# Mutating a nanobody against a Gemmata MarR-type protein

The target is the HTH marR-type domain-containing protein from Gemmata.

Target sequence: MPDPFSTLTERRLAVLKVLAKRGPLTIQQIAAETGSSRHAVERVLNYEWFERLNSGRASLFGLTEDGKQKVSECEST

Starting nanobody binder, numbered sequentially along the chain: QVQLQESGGGLVQAGGSLRLSCAASGNIFSILYMGWYRQAPGKERELVAGIFDNGRTNYADSVKGRFTISRDNAKNTVYLQMNSLKPEDTAVYYCAVQALLDPSDDEPYIYWGQGTQVTVSS

Computed backbone of the complex, before any changes:
């Protein structure tokens, strides 16, 4: 399927917003929400805004404090 | 099949407190995350607080310092203690659980409660 994002930065922001709204998600759930491949989501999740939050079998990802700060900046204009 | 039973909502004056409870039942192998979301009329559902299987918590900035999430693993129950309530906390509060039902599953499903109304009057 065509990639809906023209840059890594745009996809990174889309993933940020999804996690801010939906809370913790797996890679597959993030991929579905953003229309991205699992590989593209994996690249995004290596960034400092994101972290694995649980220790169970399935990895749930969410926002670091840096990620939460960025959400506030985006929402303030 | 997972069933969520929420309780503890109601009407309270600003500055007051409420404690929400949500018990998960059914054939559950592992609960990865239990959380509370809320939806005010005309707004999207938003995360309020959650707690992971390792005890880690997360909170929306708007509730930090006022709300406390906790979990009783023996009862598969999550609690939300809501203190210093404000009119802007008025919403339907939903319990959500991310769980694996079977040891062979590698992807959790999200299960939702029916919601409980919290109304904070000024």

Every structure here, and every gain, loss or lack of change, is computed rather than measured.

## D53S/Q98H

Binder D53 grazes target N54 and S55, while binder Q98 hydrogen-bonds to the backbone of target P24. What happens with serine and histidine in their places?

Result: The mutant scores below the starting design, which remains the running best. It has no reliably modelled binding position. Histidine may fail to reproduce glutamine's hydrogen bond, but either mutation could be responsible.

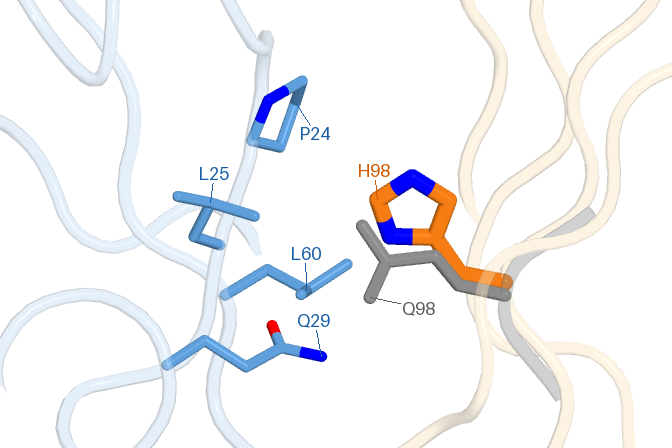
Q98H beside target P24, L25, Q29 and L60, with the old side chain gray, the new one orange and target residues blue. These views use one predicted model apiece and draw its polar contacts as dashes; a bond that most other predictions lack is treated as absent in the text.

## N58V

In CDR2, binder N58 only brushes target P24. Does a nonpolar valine make a difference?

Result: N58V is predicted to boost binding and joins the running best. Valine lightly touches target L53, and binder N54 now packs against target N54. The benefit may come from how the neighboring loop settles.

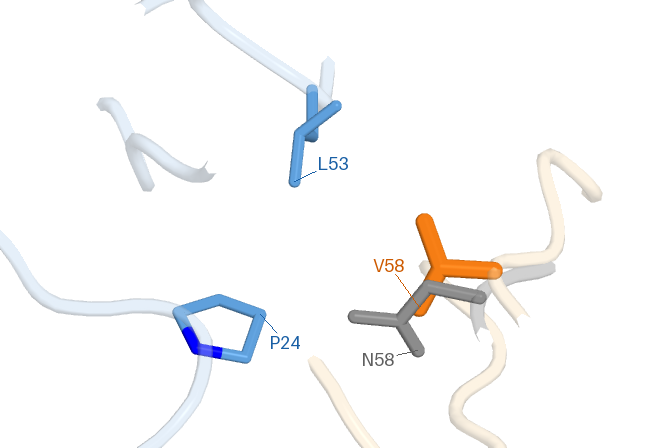
N58V with target P24 and L53.

## V58W/D105Q

Binder V58 and D105 make glancing contact with target L53 and R57, respectively. How do larger side chains fare?

Result: Predicted binding is about unchanged, and neither mutation is kept. W58 rests against target K68, Q105 makes a backbone hydrogen bond to target R57, and binder D61 and K64 form salt bridges with target K68 and E65. These added contacts bring no net advantage.

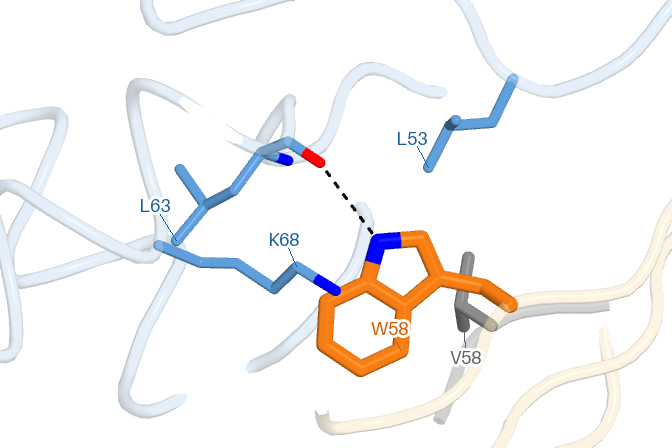
V58W with target L53, L63 and K68.

## D102N/D105S

In CDR3, binder D102 and D105 both skim target R57. What does removing their negative charges do?

Result: The mutant scores level with the running best and is set aside. N102 makes no lasting contact, while S105 hydrogen-bonds through its backbone to target R57. Neither charge appears essential.

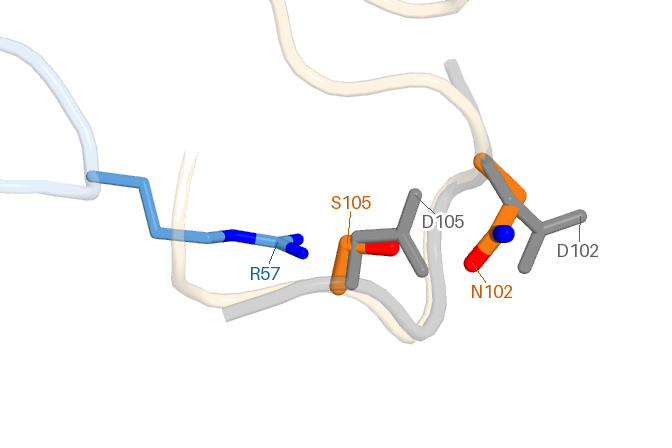
D102N/D105S with target R57.

## Y33F/L100I

Binder Y33, in CDR1, lies against target P24 and L60, and binder L100, in CDR3, against target R57. What follows from removing a hydroxyl and moving a branch?

Result: The pair is predicted to boost binding greatly, giving a new running best. F33 keeps only the P24 contact, and I100 stays on R57. Binder F29 and L32 gain packing on target R57 and G56, suggesting that CDR1 sits more snugly. Neither mutation can be credited alone.

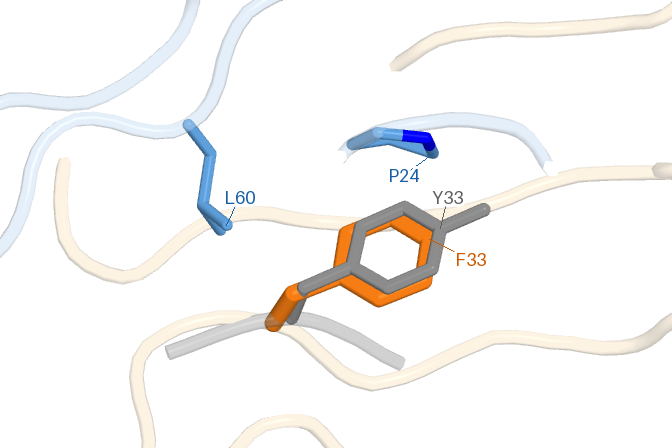
Y33F with target P24 and L60.

## D53H/Y59D

Binder D53 now hydrogen-bonds to the backbone of target S55 and G56, while binder Y59 grazes target K68. What if the first becomes histidine and the second aspartate?

Result: This mutant scores far below the running best and is dropped. H53 has no stable contact, D59 stays peripheral, and binder L32 and N54 lose contacts, although binder E44 and L47 gain some. Histidine probably cannot replace a carboxylate accepting backbone hydrogen bonds, though Y59D may contribute.

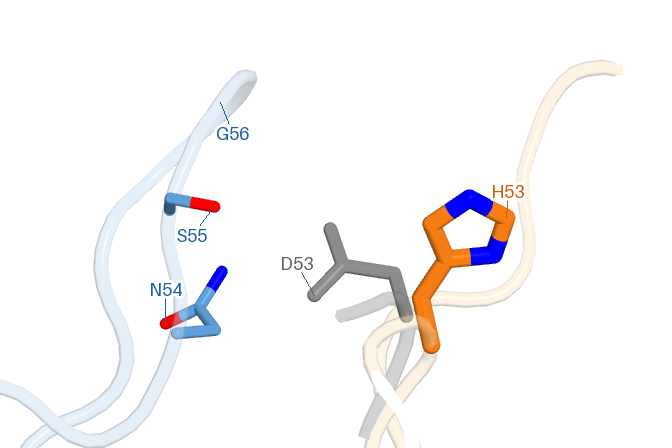
D53H with target N54, S55 and G56.

## Y59T

Binder Y59 has only that faint contact with target K68. How does a smaller threonine compare?

Result: Predicted binding hardly moves, so tyrosine stays. T59 also brushes K68, and binder E107 gains packing on target T26. The ring seems dispensable at this edge of the interface.

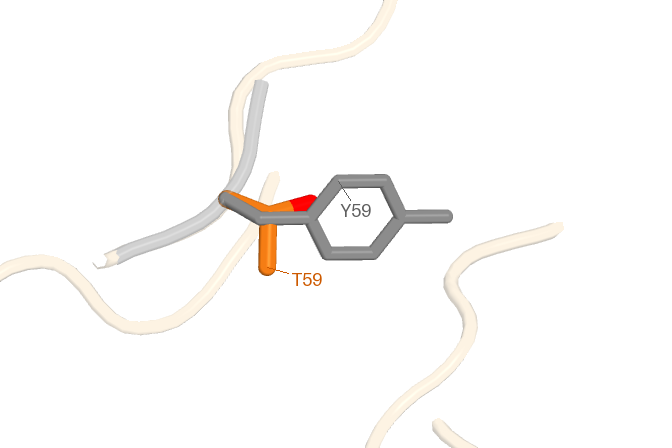
Y59T, with no target residue near enough to be drawn.

## F52Y

Binder F52, in CDR2, nestles among target P24, L53, N54 and L60. What does one added hydroxyl do?

Result: F52Y is predicted to diminish binding sharply and is discarded. No dependable bound arrangement emerges. This largely nonpolar patch probably offers the hydroxyl too little room, or no hydrogen-bond partner to replace water.

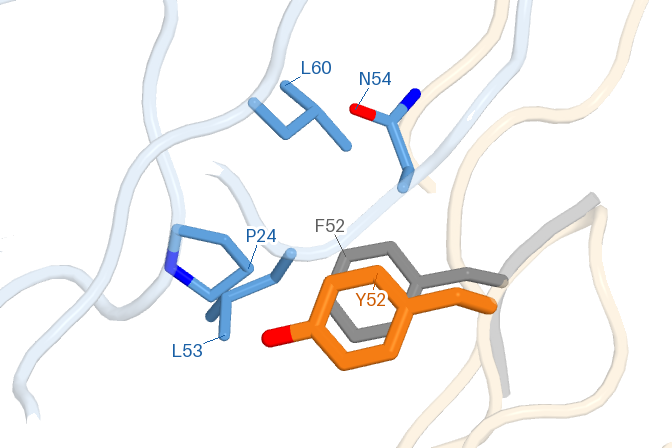
F52Y with target P24, L53, N54 and L60.

## F33Y/R56K

Binder F33 contacts target P24, while binder R56 forms a salt bridge with target E51 and leans on target L53. How does restoring tyrosine while swapping arginine for lysine turn out?

Result: The mutant scores below the running best, which stands. K56 keeps both contacts and Y33 regains target L60, but binder L32, D53 and N54 lose contacts with target S55 or G56. The hydroxyl may shift these loops, though lysine's effect is not separated.

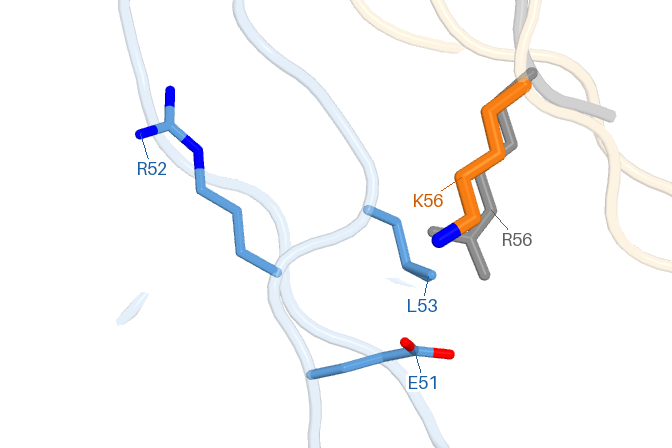
R56K with target E51, R52 and L53.

## D53S

Binder D53 bonds to the backbone of target S55 and G56. What does serine do here on its own?

Result: A large drop in predicted binding keeps aspartate in place. S53 merely grazes target N54 and S55, binder N54 loses its hydrogen bonds, and binder L32 leaves target G56. Aspartate's reach and charge appear to anchor the surrounding network.

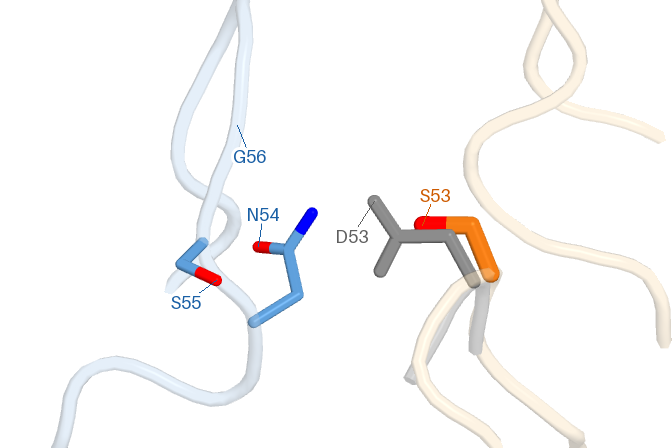
D53S with target N54, S55 and G56.

## F52D/N54F

Binder F52 covers target P24, L53, N54 and L60. Binder N54 touches target N54 and hydrogen-bonds to target S55 and the L53 backbone. What if the aromatic and polar positions trade character?

Result: Scoring far below the running best, the mutant is dropped. Its placement on the target is uncertain. Burying charge against nonpolar residues is probably costly, and losing the amide may add to that.

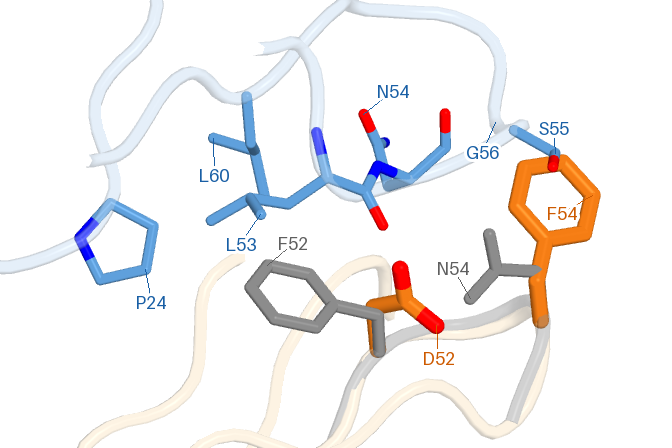
F52D/N54F laid onto the earlier design's pose, with target P24, L53, N54, S55, G56 and L60.

## F33R/Q98V

Binder F33 rests on target P24. Binder Q98 hydrogen-bonds to that proline's backbone and to target Q29, and touches target L60. How do arginine and valine fare?

Result: They are predicted to diminish binding greatly and are not kept. No convincing complex is modelled. Arginine may suit the proline surface poorly, and valine's side chain cannot hydrogen-bond.

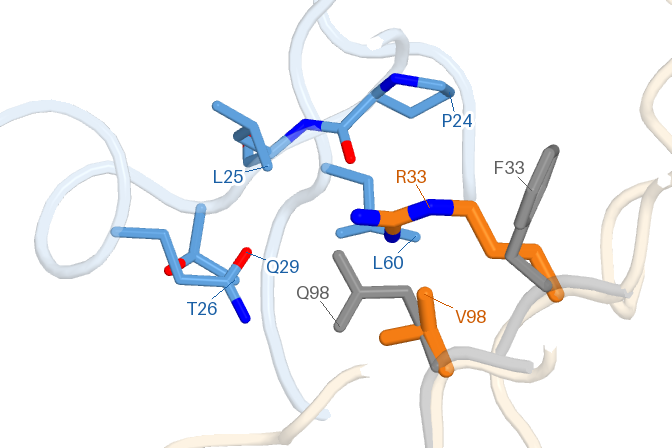
F33R/Q98V laid onto the earlier design's pose, with target P24, L25, T26, Q29 and L60.

## Q98D/E107L

Binder Q98 bonds to target P24 and Q29. Binder E107 hydrogen-bonds to target T26, touches target Q28 and forms a salt bridge with target R38. What comes of relocating the negative charge?

Result: The mutant falls far below the running best and is discarded. It cannot be placed reliably. Aspartate cannot donate a hydrogen bond to a backbone carbonyl, and leucine cannot form a salt bridge, so either may explain the loss.

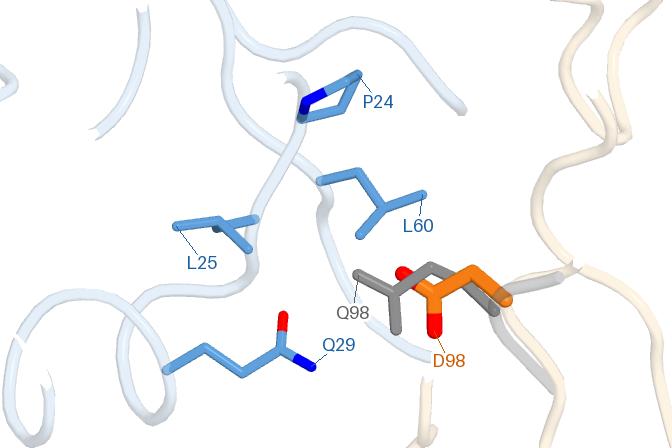
Q98D with target P24, L25, Q29 and L60.

## N54Y/I110L

Binder N54 engages target L53, N54 and S55, while binder I110 skims target R22, L25 and Q29. What do tyrosine and leucine bring?

Result: Predicted binding diminishes steeply, and neither is retained. Y54 keeps the bond to target L53 but loses the one to S55, and L110 brushes only target Q29. Binder L47 gains contacts as binder F29 and L32 lose theirs, suggesting that the bulky ring may tilt the nanobody.

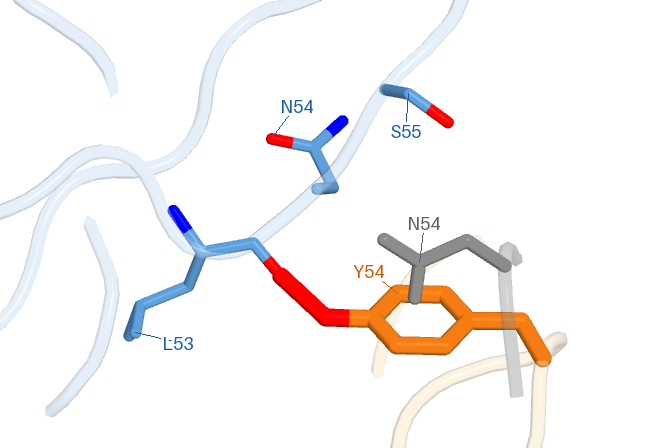
N54Y with target L53, N54 and S55.

## F29D/P103W

Binder F29 packs against target R57, to which binder P103 makes a backbone hydrogen bond. How do aspartate and tryptophan compare?

Result: The mutant roughly ties with the running best and is not adopted. D29 forms a salt bridge with R57, and W103 preserves the backbone bond. Charge pairing may substitute for ring packing.

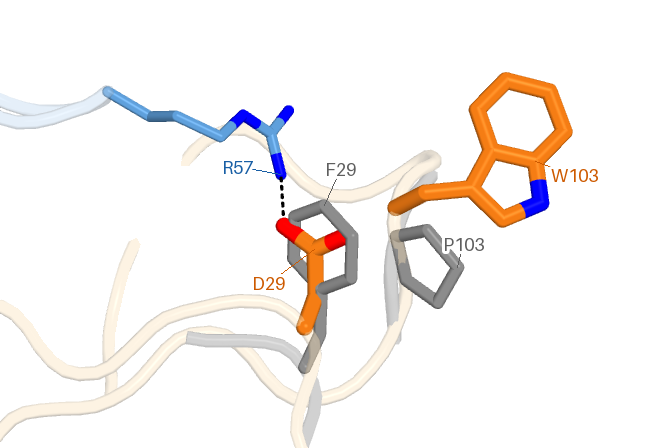
F29D/P103W with target R57.

## D105S/P108L

Binder D105 and P108 make backbone hydrogen bonds to target R57 and Q29, respectively, and P108 sits against target T26 and A58. What happens with serine and leucine?

Result: The pair scores far below the running best and is dropped. S105 only grazes R57, L108 meets target T26 and L60, and binder D53, N54 and Q98 lose hydrogen bonds. Since D105S appears in an earlier neutral mutant, losing proline's rigidity is the likelier cause.

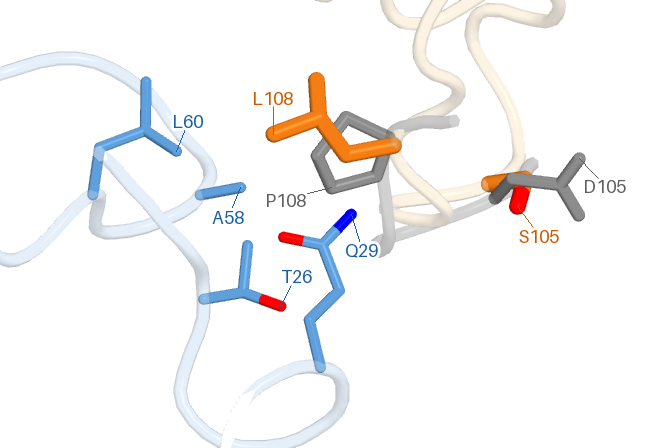
D105S/P108L with target T26, Q29, A58 and L60.

## F33H/D53E

Binder F33 touches target P24, and binder D53 holds the backbone of target S55 and G56. What do a more polar ring and a longer acid do?

Result: Together they are predicted to diminish binding greatly, so the running best stands. Both preserve those contacts, but binder N54 loses its hold on target L53 and N54. The longer acid may displace CDR2, or histidine may pack less favorably.

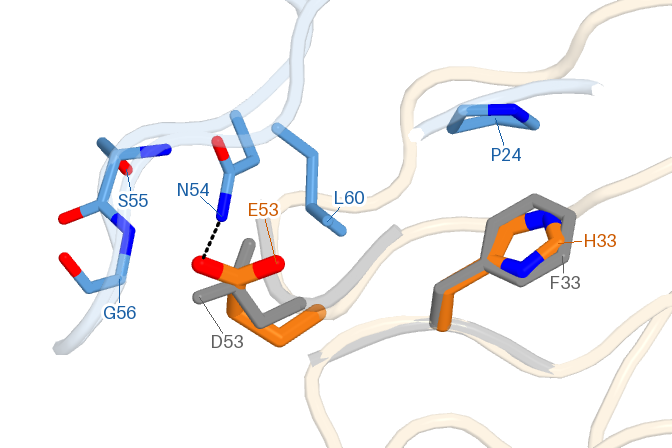
F33H/D53E with target P24, N54, S55, G56 and L60.

## S30E/D106Y

Binder S30 has no persistent contact, and binder D106 just reaches target R57 and A58. How do glutamate and tyrosine fare here?

Result: The mutant scores above the running best and replaces it. E30 hydrogen-bonds to the backbone of target R57, and Y106 packs against that residue. Binder D53 also gains a bond to target N54. Engaging R57 from both CDR1 and CDR3 plausibly helps, though each mutation's share is unknown.

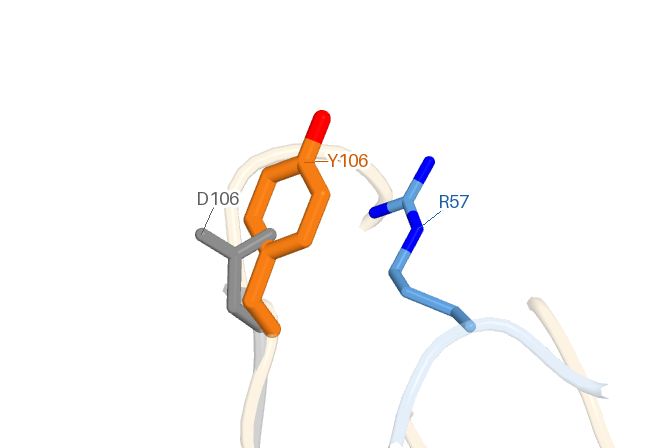
D106Y with target R57.

## What this target wants from a binder

The overall best carries S30E/Y33F/N58V/L100I/D106Y. It scores far above the start, with a confidently predicted interface.

Final sequence: QVQLQESGGGLVQAGGSLRLSCAASGNIFEILFMGWYRQAPGKERELVAGIFDNGRTVYADSVKGRFTISRDNAKNTVYLQMNSLKPEDTAVYYCAVQAILDPSDYEPYIYWGQGTQVTVSS

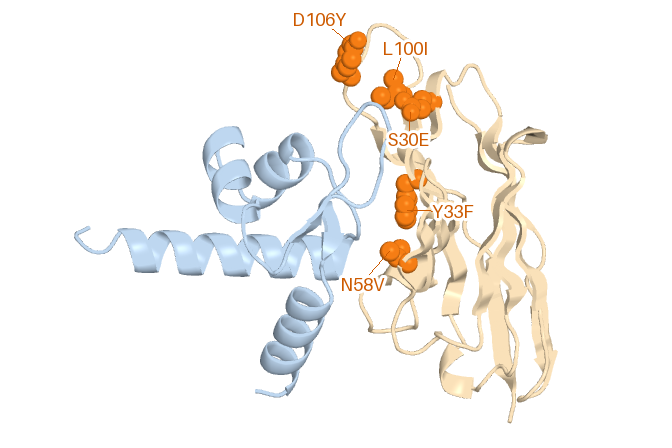
The final complex, with the target pale blue, the binder pale orange and side chains that differ from the start as orange spheres.

The predictions favor nonpolar rings against target P24: phenylalanine at binder position 52 and probably at 33. Beside them, they favor short polar side chains, binder D53 and probably N54, bonding to the target loop from L53 to G56, with valine at binder position 58.

Binder R56 pairs with target E51. Binder Q98, E107 and P108 supply an amide, an acid and a rigid ring to the target's P24–Q29 stretch, although their evidence comes from paired mutations. Around target R57, the favored design offers packing from binder F29, I100 and Y106 and a hydrogen bond from binder E30.

Binder positions 29, 59, 102, 103 and 105 tolerate some change. The predictions disfavor a hydroxyl or charge at 52, any tested replacement of D53, and the mutants carrying a ring at 54 or lacking Q98 or P108.